A nanobody against a ricin B lectin domain protein

The target is a ricin B lectin domain-containing protein from the fungus Dendrothele bispora, possibly just one domain of it. The binder is a nanobody of 120 residues.

Target sequence: MSTDAHVALPPGIYSVRSSESTPRGLVNPSSDGAQFYVATVNTASLNQQFLINGIGTFTAMDTASFAFATLPSVVNALVTRANTEEGWIINVQKNPNGTFTGPIMTKDTKKNYWGLNGNNVQLQDSPYNWTFVLL

Starting nanobody: DVQLVESGGGLVQAGGSLGLSCAASGTIFNVYVMGWYRQAPGKQREMVATSMNDGTTQYADSAKGRFTISRDNAKNTVYLQMNSLKPEDTAVYYCNYLSISGSRRASLYWGQGTQVTVSS

Co-folded model of the target and the binder:
């Protein structure tokens, strides 16, 4: 029997949280080209608010910049603030509390996922779950 | 360049209704998101409602069932109808627009804000 109900993440403005025991919030860095990172959740901070559209583009609500990794995507590539649009595959399960959980996968290769190295977001070859909180 | 101007704010009694509008001056293309934020004294600015060009809307929990966002793309205008107002809705309300230009650069615009005061 199957209870798995993965769906594409609905478009919306989200706080994006790590799956650590104390979740941290995804942060758009202050400089073009700088690496995305996680920090203490603050949903009022515009740099922790992300418009995620139907093709999986992350647009940060503080700068209108995007989450990007240089193509072709590879393990350990950095996820950075950029003015270059990139779509990501985000298939999630809806949680009972109304949030969504799932990995963020590269669209070009379908082989790599957002993960954490310390505070910093980079690509890895195994799934890592993020929690998407609709604001 | 582009300027957003809110209107419709004012003083209203609790339980009352108020309609806000926000219009863009100047040339703006491909407005993807039109939204409303608010900031009460001593609090951080918070999202109230957003409207995406595909018809998707999003509301803060405090606004659901009471507030309705709508937009007129031909006029580059966004509206917020606020019903069943409470004193805790007292805030400066800001509109914002996110556009994506033909050069694929996203731009974010904010209005100057309009005061809404709800008396008990």
């Amino acid at each position: 029997m199957s209870t798995d109900a993965h769906v594409a993440l609905p478009p919306g403005i989200y706080s994006v949280r790590s799956s650590e025991s104390t979740p941290r919030g995804l942060v758009n860095p202050s400089s073009d080209g700088a690496q995305f990172y996680v920090a203490t959740v603050n949903t009022a901070s515009l740099n922790q608010q992300f418009l995620i559209n139907g093709i999986g583009t992350f647009t940060a609500m503080d700068t209108a910049s995007f989450a990007f990794a240089t193509l072709p995507s590879v393990v350990n590539a950095l996820v950075t603030r950029a003015n270059t649009e990139e779509g990501w595959i985000i298939n999630v399960q809806k949680n009972p509390n109304g949030t969504f959980t799932g990995p963020i996968m590269t669209k070009d290769t379908k082989k790599n996922y957002w993960g954490l190295n310390g505070n910093n977001v980079q690509l890895q070859d195994s799934p890592y779950n993020w929690t998407f909180v609709l604001l | 360049d582009v300027q957003l101007v809110e209107s419709g704010g004012g003083l209203v009694q609790a339980g009352g209704s108020l309609g806000l509008s926000c219009a863009a001056s100047g040339t703006i293309f491909n407005v993807y998101v039109m939204g409303w934020y608010r900031q009460a004294p001593g609090k951080q600015r918070e999202m109230v409602a957003t409207s995406m060009n595909d018809g998707t809307t999003q509301y803060a929990d405090s606004a659901k069932g009471r507030f309705t966002i709508s937009r007129d793309n031909a006029k580059n205008t966004v509206y917020l109808q606020m019903n069943s107002l409470k004193p805790e809705d007292t805030a400066v309300y800001y509109c914002n627009y996110l556009s994506i230009s033909g050069s694929r650069r996203a731009s974010l615009y904010w209005g100057q804000g309009t005061q809404v005061t709800v008396s008990s």

The site spans strands and loops of the target. It offers nonpolar residues such as P11, I13, L46, L51, M61, A64, F66, L134 and L135, alongside polar ones such as Q49, N53, D62 and N83. The nanobody meets it with all three CDR loops and part of its framework. Numbering runs sequentially along each chain and follows no antibody scheme.

Every structure and binding outcome here is computed, and none has been measured. Each trial makes substitutions in the best nanobody so far, called the incumbent, and is compared with it.

1. Is the A106I variant predicted to bind more strongly than the incumbent? No, far more weakly. In CDR3, A106 rests against target A64 and F66, whereas the isoleucine variant has no reliable placement on the target. A branched side chain probably needs more room than this spot allows.

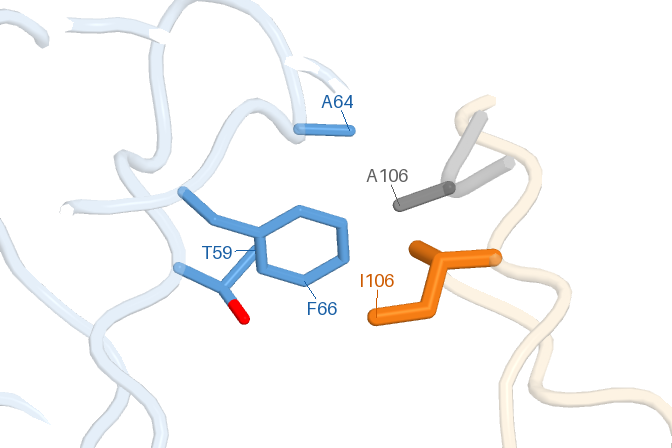
A106I beside target T59, A64 and F66, with the old side chain gray, the new one orange and target residues blue. Here and below, any dashes link polar atoms that lie close in one sampled model; some don't hold up in repeat predictions, and the text doesn't count them.

2. Is Y32F bad news for predicted binding? Yes, it suffers badly. Y32 in CDR1 lies against target L51 and N53, and with phenylalanine the modelled complex becomes uncertain. Only a hydroxyl is removed, and it has no evident hydrogen bond to the target, so the contacts leave this loss unexplained.

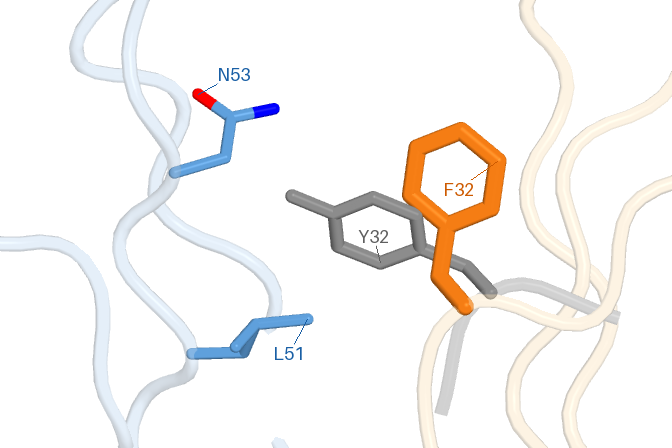
Y32F with target L51 and N53.

3. Would Q58E leave predicted binding unaffected? No, it would drop sharply. Q58 in CDR2 hydrogen-bonds to the backbone of target I13 and L135 and leans on I13 and L134. The glutamate variant finds no dependable pose. Glutamate has nearly the same shape but is charged and cannot donate a hydrogen bond, which suggests that the amide matters.

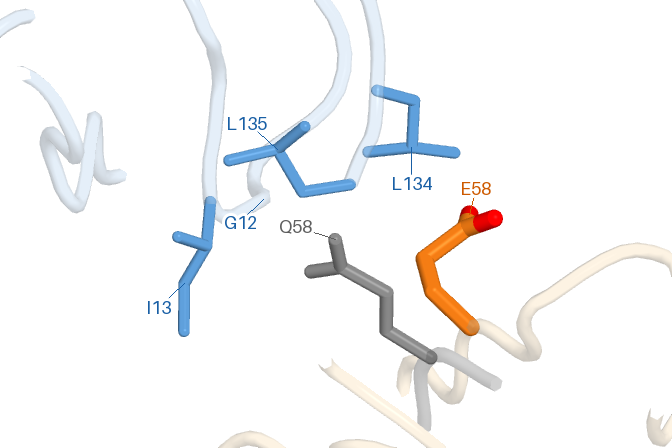
Q58E with target G12, I13, L134 and L135.

4. What impact does M52W+L108R have on predicted binding strength? It decreases greatly. M52 in CDR2 touches target P11, G12 and L51, while L108 in CDR3 touches target M61 and D62. With both replaced, no convincing complex emerges. Tryptophan may be too bulky, or arginine may suit the methionine contact poorly, but the pair cannot tell us which.

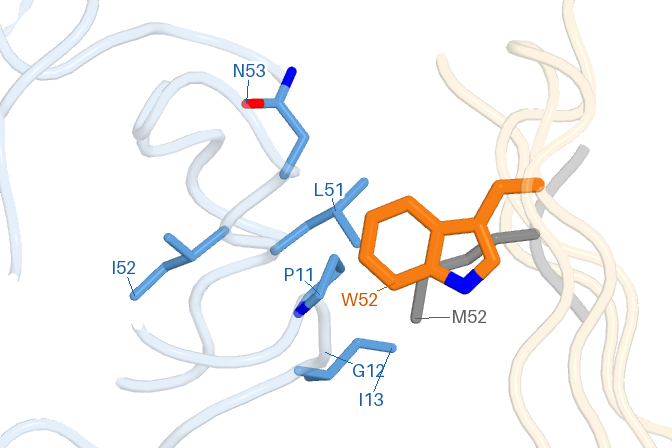
M52W with target P11, G12, I13, L51 and N53.

5. If the budget covers only predicted improvements, does Y32R+Q58I qualify? It doesn't; modelled binding goes far down. Arginine replaces the ring that lay on target L51 and N53, and isoleucine removes the amide that bonded to the target backbone at I13 and L135. The variant cannot be placed with confidence, and either substitution could be responsible.

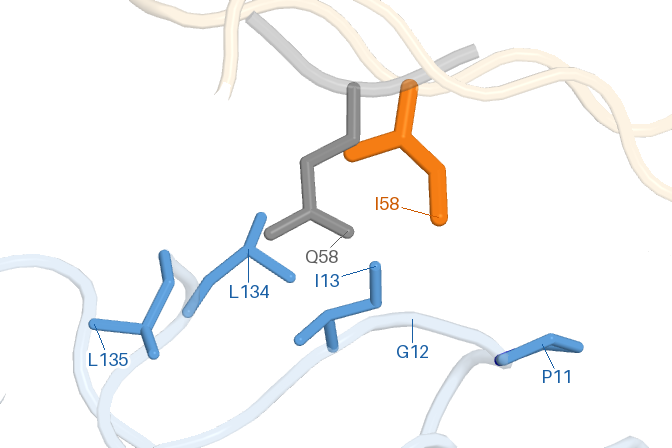
Q58I with target G12, I13, L134 and L135.

6. Should M52Y go into an affinity-maturation round? No; it is predicted to undermine binding severely. The flexible methionine fits against target P11, G12 and L51, but tyrosine leaves the binding pose unresolved. Together with the tryptophan variant, this suggests that position 52 has little room for an aromatic ring.

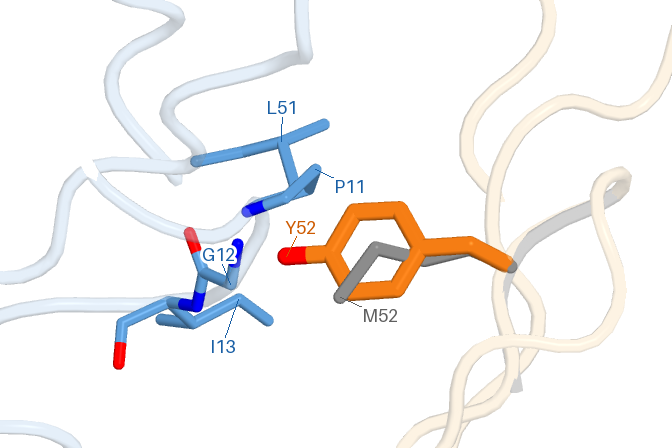
M52Y laid onto the incumbent's pose, with target P11, G12, I13 and L51.

7. Is Q58N a stronger binder than the incumbent in the prediction? No, a much weaker one, with no trustworthy pose. Asparagine keeps the amide but is one carbon shorter. It probably cannot reach the backbone of both target I13 and L135, so length seems to count along with chemistry.

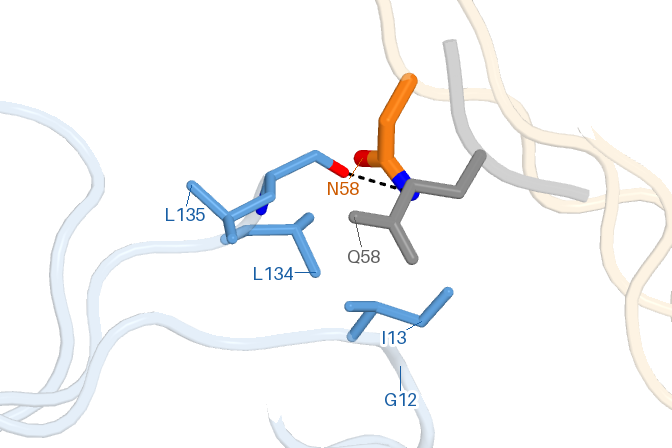
Q58N with target G12, I13, L134 and L135.

8. Does S107D spell trouble for predicted binding? No, it is neutral news, and the incumbent stays. Serine and aspartate at this CDR3 position both only graze target A64. The side chain seems too peripheral for an added charge to matter.

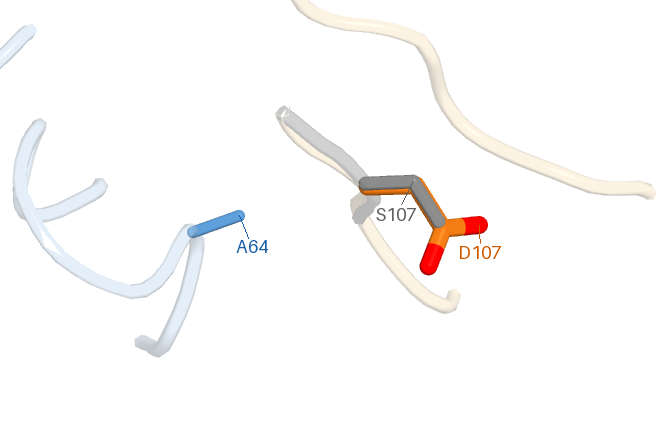
S107D with target A64.

9. Is it true that Q58V would leave modelled binding unchanged? No, it would fall steeply, and the pose becomes unreliable. Valine might seem a match for the nonpolar target I13 and L134, but it is short and its side chain forms no hydrogen bonds. Nonpolar contact alone apparently cannot replace glutamine's hold on the target backbone.

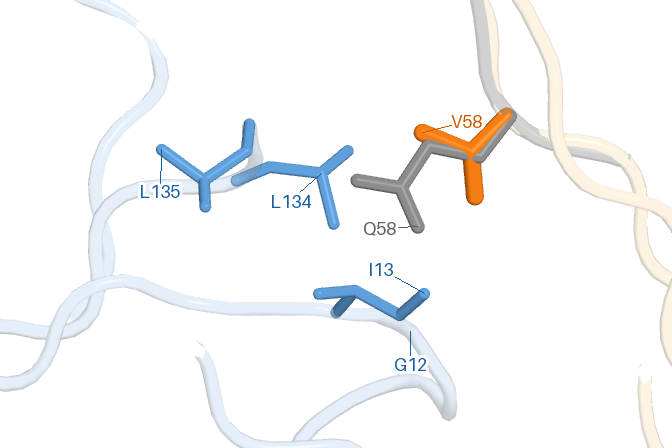
Q58V laid onto the incumbent's pose, with target G12, I13, L134 and L135.

10. How does M52L affect predicted binding strength? It increases, and this variant becomes the incumbent. Leucine keeps methionine's contacts with target P11 and L51 and gives up G12. Elsewhere, binder L98 trades target A64 for M61. Leucine is similar in size to methionine but less flexible, so it may fill this nonpolar spot at a lower cost in lost motion.

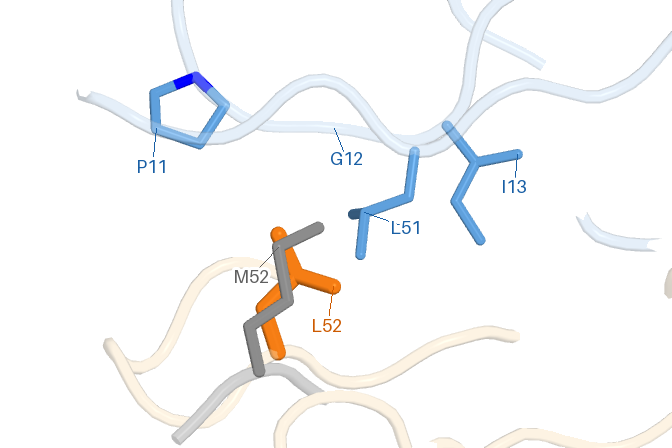
M52L with target P11, G12, I13 and L51.

11. On a budget reserved for predicted gains, does I100L+L108I make the cut? It does; modelled binding goes up, and both substitutions join M52L in the incumbent. In CDR3, I100 touched target T59, while L100 has no consistent partner, and binder L98 also loses T59. Position 108 keeps target M61 and trades D62 for A64, a more natural neighbor for a hydrocarbon side chain. That may help, but neither substitution is tested alone.

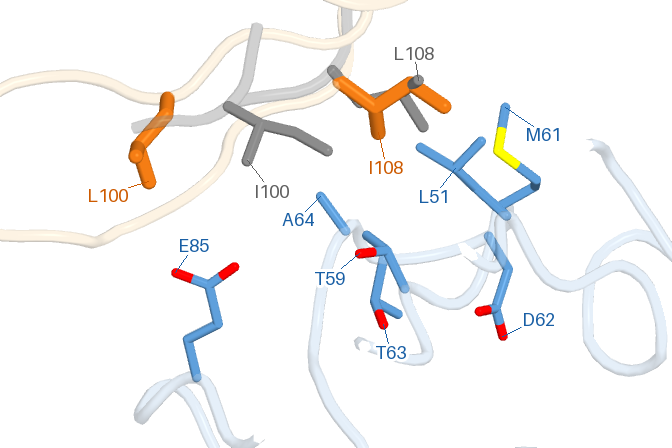
I100L+L108I with target T59, M61, D62, T63 and A64.

12. Does Q58K+L98S belong in an affinity-maturation round? No; computed binding is far worse, with no credible pose. Lysine replaces the amide that bonded to the backbone of target I13 and L135, and the small, polar serine replaces a leucine resting on target M61. Earlier results make position 58 a suspect, though the serine may also contribute.

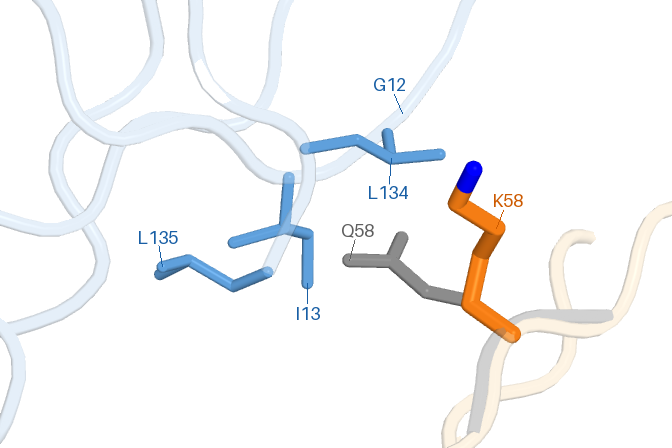
Q58K laid onto the incumbent's pose, with target G12, I13, L134 and L135.

13. Is V33F+T50D expected to bind more strongly than the incumbent? No, much more weakly. V33 in CDR1 sits against target L51 and T50 in CDR2 against target I13, and the variant settles into no clear position. Phenylalanine could crowd the first contact, and aspartate could bury a charge at the second. Their effects cannot be separated here.

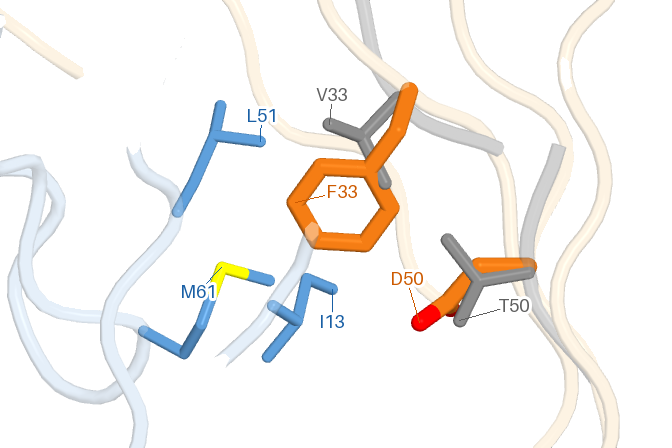
V33F+T50D laid onto the incumbent's pose, with target I13, L51 and M61.

14. Is Y59L bad news for modelled binding? No, it makes little difference, and it is not kept. Either side chain at this CDR2 position merely brushes target L135. The neighboring binder Q58 stops packing against L135, at no apparent cost.

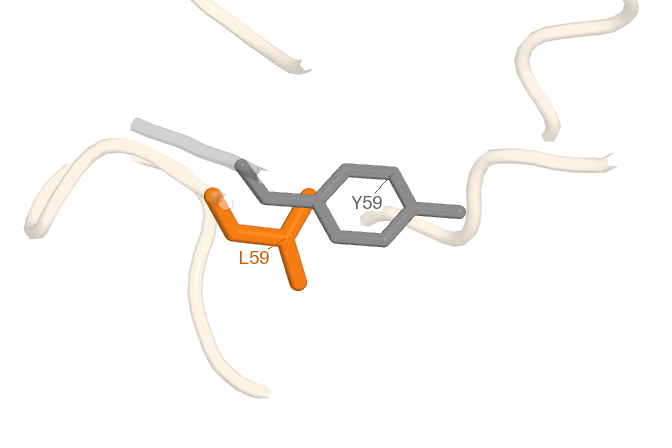
Y59L, with no target residue close enough to be drawn.

15. Would Q58E, made in the current incumbent, leave predicted binding unaffected? No, it would drop sharply again. Glutamine still bonds to the backbone of target I13 and L135, and glutamate again yields no dependable pose. The gains made elsewhere do not appear to compensate for losing the amide.

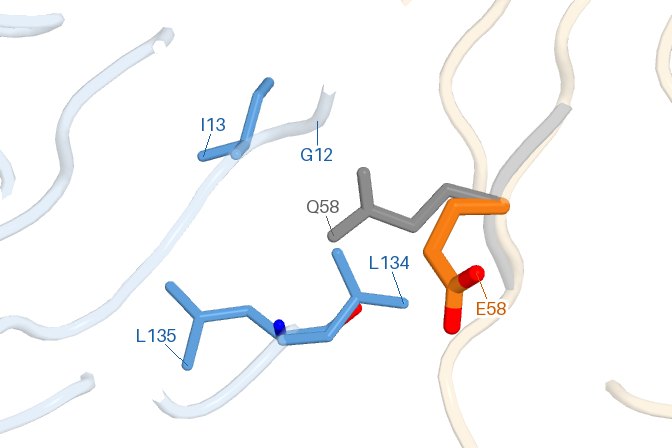
Q58E laid onto the incumbent's pose, with target G12, I13, L134 and L135.

16. What does R104D do to predicted binding strength? It leaves it about the same, so the incumbent stands. R104 in CDR3 only skims target F66 and N83, and aspartate skims those and T84, while binder L52 loses its contact with target L51. Tolerance of a charge reversal suggests that this side chain contributes little.

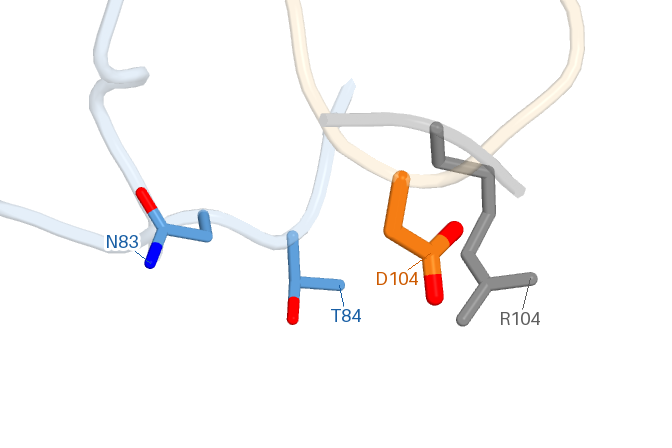
R104D with target N83 and T84.

17. With funds only for predicted improvements, does A106G qualify? It does; computed binding rises, and the variant becomes the incumbent. Alanine pressed on target A64, whereas glycine hardly reaches it. Nearby, binder S103 gains a backbone-to-backbone hydrogen bond with target E85, and binder R105 gains a salt bridge with target D32. Binder Q58 also shifts some packing from target L135 to G12. Removing the methyl group may let CDR3 settle more favorably, which would fit the large predicted loss with isoleucine.

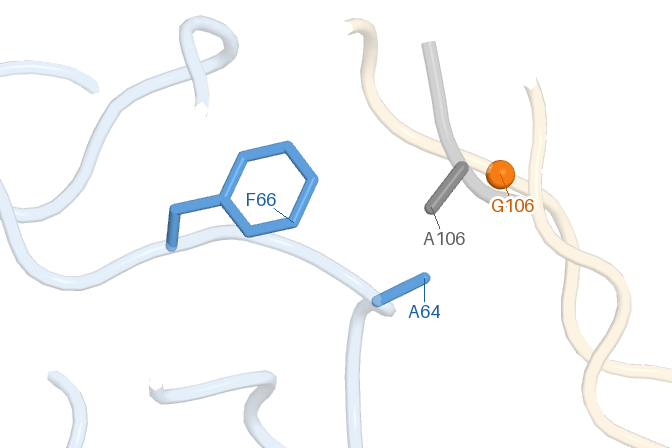
A106G with target A64 and F66.

The best design overall carries M52L+I100L+A106G+L108I. It is predicted to bind far better than the starting nanobody, and its interface is modelled with confidence.

Final nanobody: DVQLVESGGGLVQAGGSLGLSCAASGTIFNVYVMGWYRQAPGKQREMVATSLNDGTTQYADSAKGRFTISRDNAKNTVYLQMNSLKPEDTAVYYCNYLSLSGSRRGSIYWGQGTQVTVSS

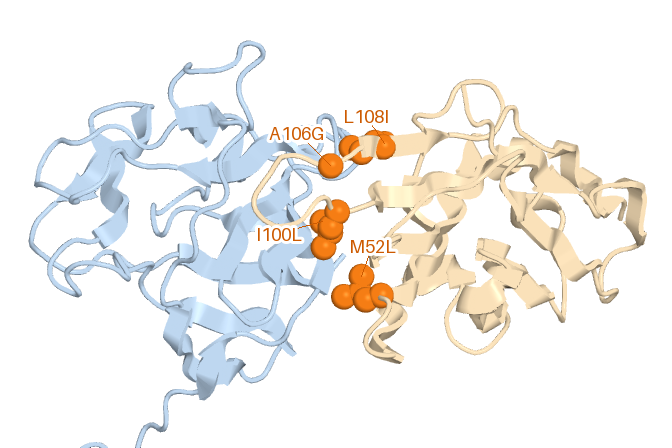
The whole final complex, with the target pale blue, the binder pale orange and side chains that differ from the start as orange spheres.

What, then, does this target want from a binder? The predictions favor glutamine at binder position 58, whose amide reaches the backbone of target I13 and L135. Every replacement tried, alone or paired, is predicted to bind far worse. Around target P11, I13 and L51, they favor leucine at binder position 52, with Y32, V33 and T50 retained, although the last two were changed only together.

In CDR3, they favor glycine at 106 and nonpolar side chains at 98 and 108 against target M61, with I108 supported only in combination with L100. Binder R105, never varied, forms the salt bridge with target D32 and hydrogen bonds with T63 and N83, despite lying near the like charge of target R81. The framework contacts are also untested: binder Y37 and W110 meet target L46, Y37 bonds to target Q49, and binder Q44 and M47 touch target A44 and L135, respectively.

The predictions argue against aromatic rings at binder position 52, added bulk at 106, removing the hydroxyl of Y32 and altering Q58. Binder positions 59, 104 and 107 tolerate the substitutions tried but show no predicted gain.